How does an antibody grip a surface made largely of greasy side chains, with a few charged and polar groups set among them? It has to cover the nonpolar patches closely while leaving the polar atoms a partner or a route to water. The target here is a bacterial MIP18 family-like domain-containing protein, and the binder is an antibody Fv. Every structure and binding outcome below is predicted, and none is measured.

Target sequence: MTREEVYQAIEKVEHPEIAATLVELGMILDISVQGQTATVAMALPTLGIPEMVQVALSDSLRQPIENLGLKMEVEFFEMTDQAKNNFFQMAQARWKGSI

Starting design: VH: EVQLVESGGGLVKPGGSLRLSCAASGFDFKGSFMHWVRQAPGKGLEWVSSIYGNGDNAYYADSVKGRFTISRDNSGNSLFLQMNSLRVEDTAVYYCARAPIRLEGNSLVYTIENWGQGTLVTVSS VL: QSVLTQTPSASGTPGQRVTISCSGSRSNIGLYDVYWFQQFPGAAPQLLIYRDDERRSGVPARFSGSKSDTSASLAISGLRSEDEAHYYCAAWDRSLNELVFGGGTKVTVL

Structure prediction before any mutation:
């Protein structure tokens, strides 16, 4: 499996509370495939959230990646200030969760 | 209106099993973290377990790990706690609790906002 | 023993100010938001304060939260008899990967 095949598998995965894909939100920084493992570098607006919340945000990527026969690994990074601004502008415009 | 109604509590002997249920309504169930929090008689609150999404994302306090299993049925708006190998120290009121992910300004908030009324589990010889 | 330390009781007369403390560490209060829950006898807990100092909608302004370093406080100004309850602080903990609660403070109105 190539980087492009993993990208195509996850490119339409949406955020659970925002009507936008994780890609559109700037949450997918990089994908690498080594052996049978896909490693996704994810950007979050803050790393000051519990690990279980961070994992919950990435969990929607698991099934598409595992359907390719790969094990998923995720590394979390904090967004740049510009990426955060873009993230929250889109989140505010497309919020579908609790108010 | 958000409603959480627990059921399935009762009296059970040490080593026994019980299954708790929580019927949820009035919110997007799949989009909320759901929690079990317990309170032994006359004691404080203790977090037990959490689950998000389709159920692949389950977490447990060390005190219950390997004995309790949290699960959810998103089509039926129900949360469950399967409790096996029960011990006297598991005696408590068990609360179902909801923590939605909310957007407030430029912050994401994931606070427990709603609690059920609880169901009593008594583990006694 | 609770991961977060609260004194077990506090008291005041109507109209007084009562302050409840909550001591934690860099693995919890020092990293994450503090929450406060109010619990009346025989009832479920109710969210009072979140994000250290934000009142839940409908909570009177006489309740206020604050945080400094690894400690948090809840203050009740203008104490009323209906404030007699248990109060619990809570925060996530990185080391345990758990939500942790204080042991609770019983507030008595004299």
């Amino acid at each position: 499996m190539t980087r492009e095949e993993v990208y195509q598998a996850i490119e339409k995965v949406e955020h659970p509370e925002i009507a936008a894909t994780l890609v559109e939100l700037g949450m997918i920084l990089d994908i690498s495939v080594q052996g049978q493992t896909a490693t996704v570098a994810m950007a979050l607006p803050t790393l000051g959230i519990p690990e279980m919340v961070q994992v919950a945000l990435s969990d929607s990527l698991r099934q598409p990646i595992e359907n390719l026969g790969l094990k998923m690994e995720v590394e979390f990074f904090e967004m740049t200030d510009q990426a955060k601004n873009n993230f929250f502008q889109m989140a505010q415009a497309r919020w579908k969760g609790s108010i | 209106e958000v409603q959480l109604v627990e059921s399935g509590g009762g009296l059970v002997k040490p080593g026994g099993s019980l299954r708790l249920s929580c019927a949820a309504s009035g919110f997007d169930f799949k989009g909320s973290f759901m929690h079990w929090v317990r309170q032994a008689p006359g004691k404080g609150l203790e977090w037990v377990s959490s689950i998000y999404g389709n159920g692949d994302n389950a977490y447990y306090a060390d005190s219950v790990k390997g004995r309790f299993t949290i699960s959810r049925d998103n089509s039926g708006n129900s949360l469950f706690l399967q409790m096996n190998s029960l011990r006297v120290e598991d005696t408590a009121v068990y609360y179902c609790a909801r923590a939605p992910i909310r957007l407030e300004g430029n912050s994401l908030v994931y606070t427990i906002e709603n609690w059920g009324q609880g169901t009593l589990v008594t583990v006694s010889s | 023993q609770s991961v977060l330390t609260q004194t077990p009781s506090a008291s005041g007369t109507p109209g007084q100010r009562v302050t409840i403390s909550c001591s934690g560490s860099r693995s919890n209060i020092g990293l994450y938001d503090v929450y406060w829950f109010q619990q009346f006898p025989g009832a479920a807990p109710q969210l009072l304060i979140y994000r250290d100092d934000e009142r839940r909608s409908g909570v009177p302004a006489r309740f206020s939260g604050s945080k400094s370093d690894t400690s948090a406080s809840l203050a009740i100004s203008g104490l009323r008899s209906e404030d007699e309850a248990h109060y619990y602080c809570a925060a996530w903990d990185r080391s345990l990967n758990e939500l942790v609660f204080g042991g609770g403070t019983k507030v008595t109105v004299l």

Numbering runs sequentially along each chain. H: and L: mark the antibody's heavy and light chains, and residues without a prefix belong to the target. At the outset, CDR-H3 lies against a helix bearing F88 and Q92, and against W95 just beyond it. Both chains surround a second patch, from I49 to A56. Each mutant is compared with the best design so far, called the reference, which is initially the starting design.

We begin with H:I101L in CDR-H3, where isoleucine rests against E17. Taken alone, this mutant may well bind more tightly than the reference, going by the prediction. Leucine only grazes E17, V53, L57 and W95, while L:Y32 trades contact with G48 for E51. Moving the branch away from the backbone may ease the fit, though such light contacts explain little. The mutation is kept in the reference.

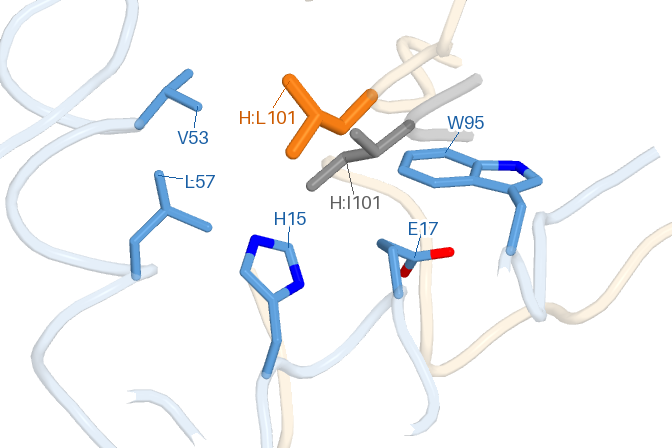
H:I101L near E17, V53, L57 and W95, with the old side chain gray, the new one orange and target residues blue. Here and below, any dashes link polar atoms that lie close in one sampled model; the description keeps to bonds found in a majority of the models.

H:G105S alters a CDR-H3 glycine whose backbone hydrogen-bonds to Q92. It appears inconsequential for predicted binding. Serine keeps that bond, which needs no particular side chain, although H:N106 lets go of F88 and Q92. Glycine stays.

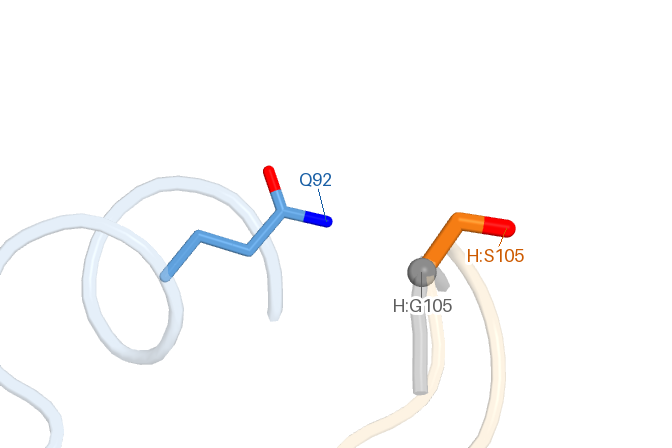
H:G105S beside Q92.

H:Y59L replaces a CDR-H2 tyrosine that lies against M52. Placed in the reference, it shifts computed binding unfavorably. Leucine still reaches M52, but the backbone hydrogen bond between L:D33 and G48 disappears, as does the contact of H:L108 with P45. Touching the methionine seems insufficient, and tyrosine may also help set the angle at which the antibody sits.

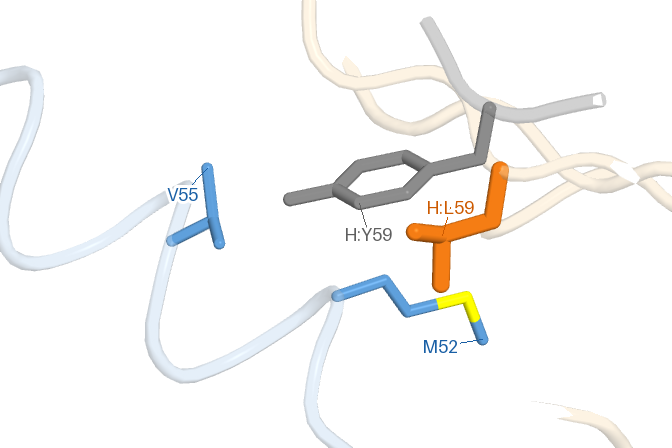
H:Y59L with M52 and V55.

L:Y32N changes a CDR-L1 tyrosine that covers P50 and E51 and hydrogen-bonds to the latter. The model suggests this mutant may well bind less tightly than the reference. Asparagine merely brushes G48, and neighboring L:D33 loses its hold on that glycine. A short amide probably cannot replace the broad face of a ring against this loop.

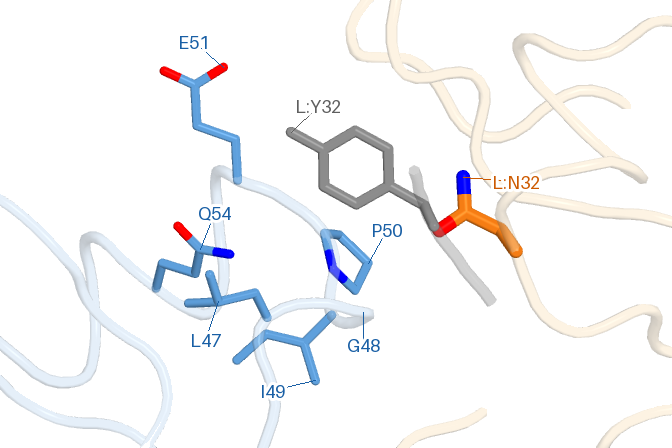
L:Y32N beside the target stretch from L47 to E51.

H:Y59F removes only the hydroxyl from the tyrosine on M52. It appears detrimental to predicted binding. The ring keeps M52 and adds V55, but H:L108 slips off P45 and F88, and L:Y32 loses its hydrogen bond. The hydroxyl thus seems to matter, although it has no evident partner on the target and the contacts do not show why.

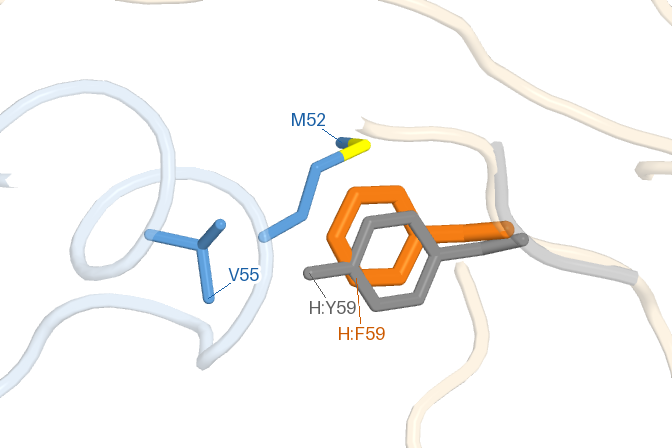
H:Y59F with M52 and V55.

H:L108R puts a charge in CDR-H3 where leucine nestles among P45, F88 and W95. In the reference, it shifts computed binding sharply for the worse. The model cannot place this mutant on the target with confidence, so there are no new contacts to read. Burying a guanidinium group among nonpolar rings would plausibly cost more in lost hydration than it recovers.

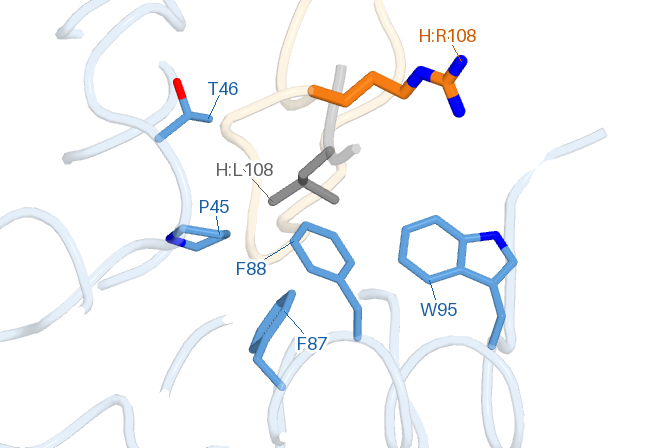
H:L108R, laid onto the earlier design's pose, with P45, F87, F88 and W95.

H:L103P acts on a CDR-H3 leucine that spans F88, A91, Q92 and W95. On its own, it is predicted to bind less tightly than the reference. Proline retains all but Q92, while H:N106 loses its hydrogen bond to that glutamine and H:L108 leaves W95. Its shorter reach and constrained backbone likely disturb how the loop lies along the helix.

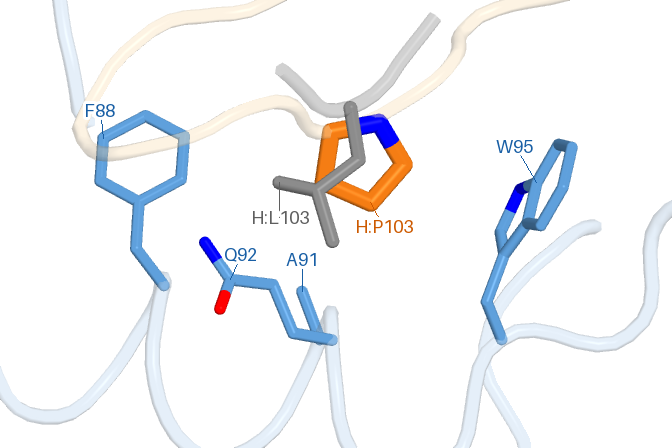
H:L103P against F88, A91, Q92 and W95.

L:Y32F takes the hydroxyl off the tyrosine that meets P50 and hydrogen-bonds to E51. It appears beneficial to predicted binding. Phenylalanine sits against G48 and E51, while L:W92 now hydrogen-bonds to E51 and L:R94 moves against it. Set beside the asparagine result, this suggests that the ring is what counts and that CDR-L3 can satisfy the glutamate instead. The reference now carries H:I101L/L:Y32F.

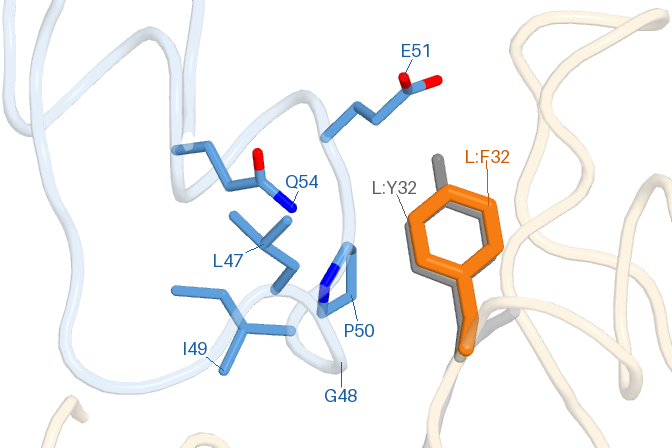
L:Y32F beside G48, I49, P50 and E51.

L:L31F enlarges a CDR-L1 leucine that only skims L47 and G48. Added to the reference, it moves computed binding in the wrong direction. The ring gets no closer, L:F32 shifts from E51 toward I49 and P50, and L:D33 loses G48. The rigid bulk may displace its neighbors without earning a contact of its own.

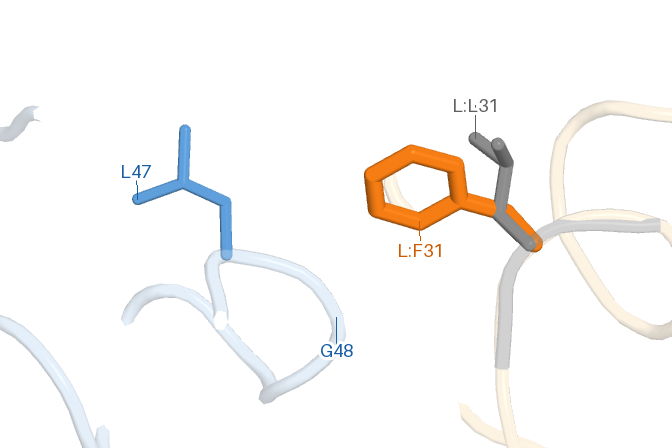
L:L31F near L47 and G48, with the old binder laid onto the new pose.

H:Y59I returns to the tyrosine over M52. This mutant may well bind far less tightly than the reference, according to the model. Isoleucine still touches M52, but H:Y110 loses I49, L:F32 loses E51 and the L:D33 backbone bond breaks. All three replacements keep the methionine contact yet fare worse, which points to a role for the whole tyrosine in seating the antibody.

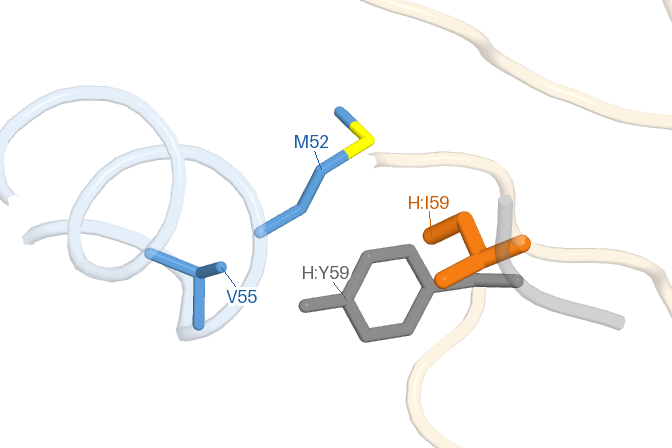
H:Y59I with M52 and V55.

H:L101Y swaps in a large ring for the leucine that lightly touches E17, L57 and W95. It appears to harm predicted binding. Tyrosine presses on I49 and L57, but H:L108 comes away from P45. The new contacts may be bought by pushing the rest of CDR-H3 out of place.

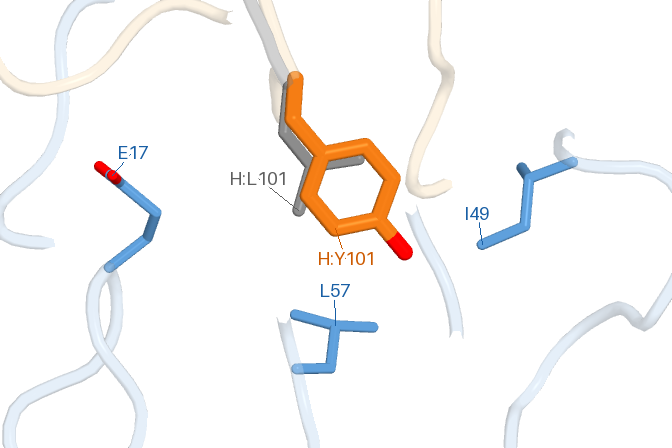
H:L101Y among E17, I49 and L57.

H:S50G deletes a small CDR-H2 side chain that abuts M52. In the reference, it produces a large unfavorable shift in computed binding. Glycine makes no lasting contact, and although H:W47 now meets M52, the antibody loses contacts at I49, E51 and G48. Serine probably forms part of a snug wall around the methionine, and glycine may loosen the backbone too.

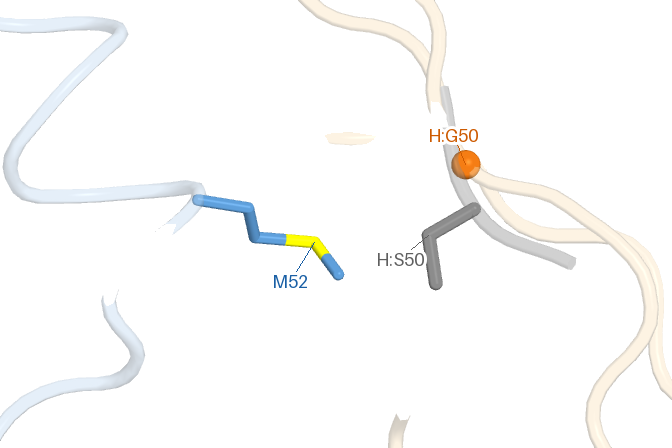
H:S50G next to M52.

L:L31K brings a charge to the leucine position at the edge of L47 and G48. Taken alone, it may well bind about as tightly as the reference in the model. Lysine skims the same two residues, and nothing else changes. Unlike phenylalanine, it can presumably bend away into solvent. Leucine is retained.

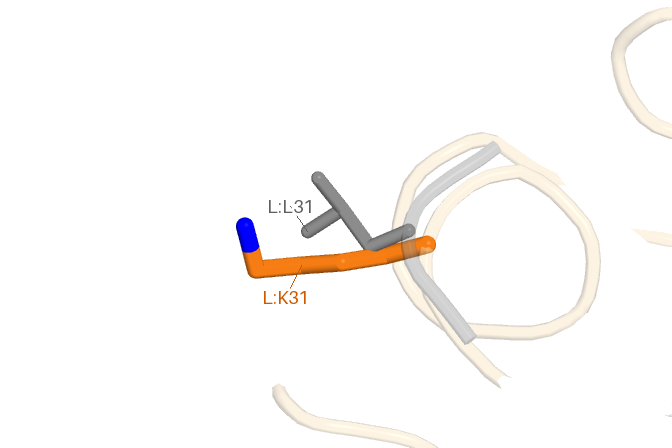
L:L31K, with no target residue close enough to be drawn.

H:R102N shortens a CDR-H3 arginine that hydrogen-bonds to the backbone of I99. It appears to make little difference to predicted binding. Asparagine gives up that bond and just grazes W95 and S98. A bond at the target's very end, in competition with water, is probably worth little. The reference is unchanged.

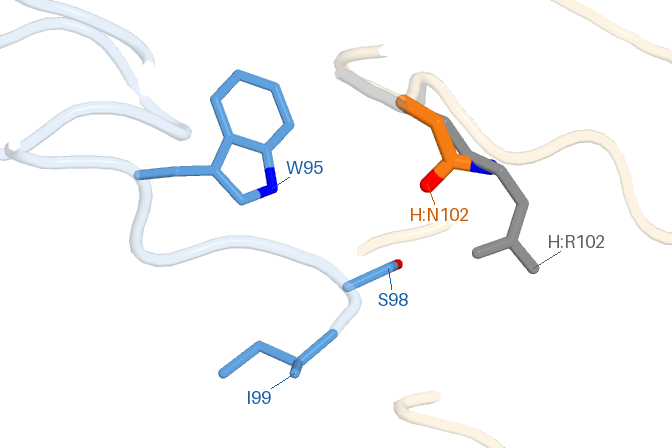
H:R102N near W95, S98 and I99.

H:L101T puts a small polar residue in place of the leucine near E17, L57 and W95. Introduced into the reference, it shifts computed binding unfavorably. Threonine settles against E17, while H:L108 loses P45, H:Y110 loses P50 and L:F32 loses E51. Like the original isoleucine, it branches next to the backbone and leans on E17. Leucine may suit this space by avoiding both that branching and the bulk of tyrosine.

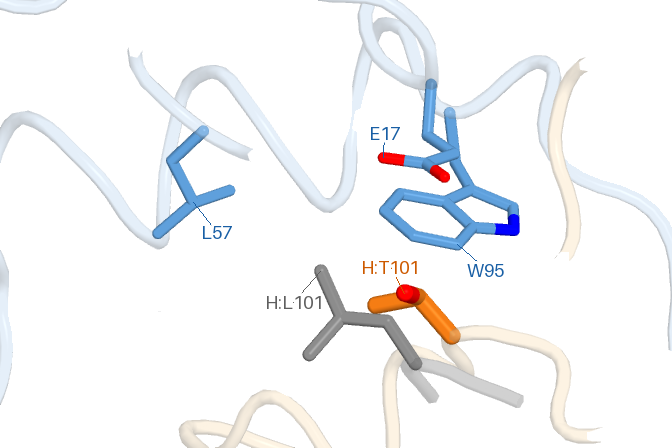
H:L101T with E17, L57 and W95.

H:Y110N removes a CDR-H3 ring that lies across I49, P50 and V53. This mutant is expected to bind less tightly than the reference. Asparagine holds only V53, H:F33 leaves M52 and L:W92 loses its bond to E51. New contacts from H:N57 to A56 and D59 apparently cannot make up for uncovering this nonpolar patch.

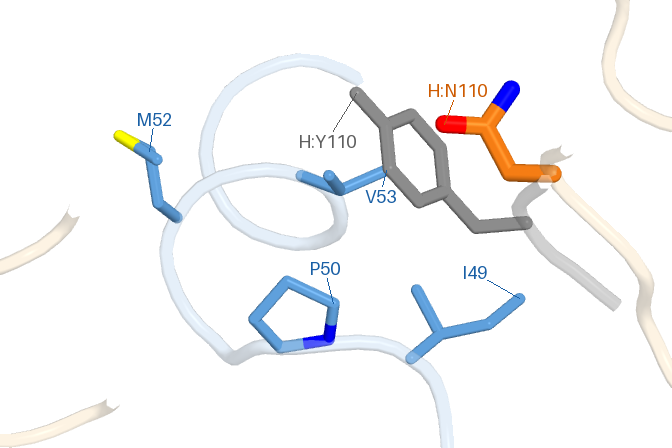
H:Y110N with I49, P50, M52 and V53.

H:F33L replaces the CDR-H1 phenylalanine that covers M52, V53 and A56. It appears strongly detrimental to predicted binding. Leucine scarcely reaches M52 and V53, and contacts with P45, I49 and E51 fall away elsewhere. Hydrophobicity alone seems inadequate here, where a flat ring can span a whole turn of helix.

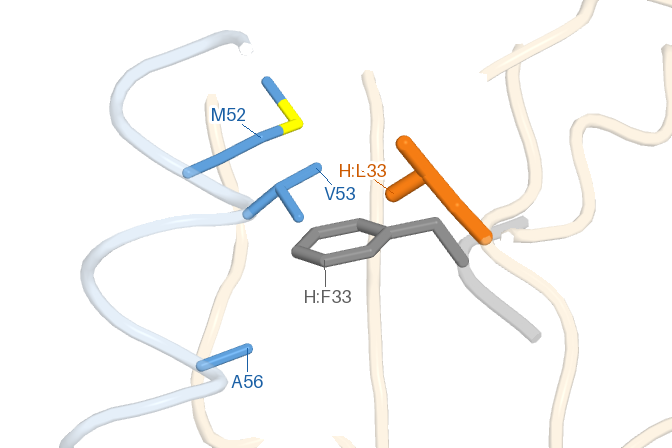
H:F33L facing M52, V53 and A56.

H:L108F enlarges the leucine now enclosed by P45, F87, F88 and W95. Placed in the reference, it shifts computed binding heavily for the worse. Phenylalanine keeps three of these partners but loses F88, and the light chain gives up contacts at G48 and E51. Together with arginine, this suggests a pocket that selects for size and shape as well as nonpolar character.

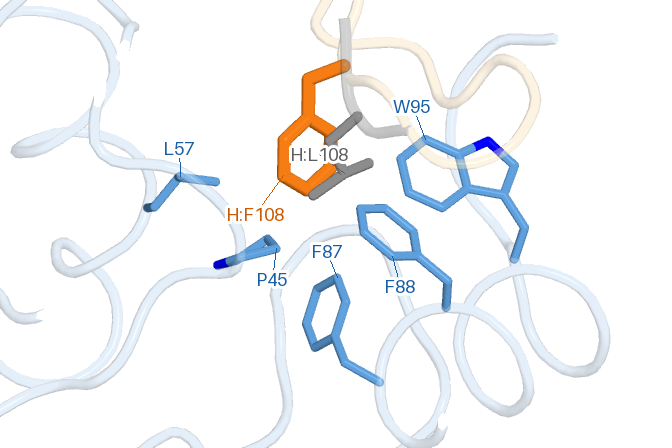
H:L108F among P45, F87, F88 and W95.

The best design overall is H:I101L/L:Y32F, which is predicted to bind far better than the starting design and has a confidently modelled interface.

Final design: VH: EVQLVESGGGLVKPGGSLRLSCAASGFDFKGSFMHWVRQAPGKGLEWVSSIYGNGDNAYYADSVKGRFTISRDNSGNSLFLQMNSLRVEDTAVYYCARAPLRLEGNSLVYTIENWGQGTLVTVSS VL: QSVLTQTPSASGTPGQRVTISCSGSRSNIGLFDVYWFQQFPGAAPQLLIYRDDERRSGVPARFSGSKSDTSASLAISGLRSEDEAHYYCAAWDRSLNELVFGGGTKVTVL

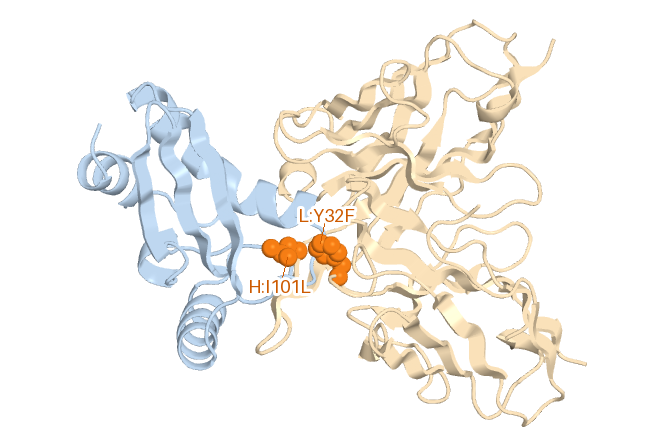
The whole final complex, with the target pale blue, the binder pale orange and the side chains that differ from the start as orange spheres.

The predictions favor a binder that fits two nonpolar patches at once. Around I49, P50, M52, V53 and A56, they favor rings at H:F33 and H:Y110, tyrosine specifically at H:Y59, and the small side chain of H:S50. Against F88, W95 and their neighbors, they favor leucines at H:L103 and H:L108, with another at H:L101 lying lightly between the patches. On the light chain, L:F32 covers G48 and E51, L:D33 bonds to the G48 backbone, and the glutamate receives a hydrogen bond from L:W92 and a salt bridge from L:R94.

There is some latitude at H:G105, H:R102 and L:L31, which accept serine, asparagine and lysine respectively without predicted gain. The predictions argue against charge or extra bulk at H:L108, rings at H:L101 or L:L31, threonine at H:L101, proline at H:L103, and trimming the side chains that surround M52 and P50. Many weaker mutants keep their local contact while losing distant ones, so judge each mutation by what happens across the whole interface.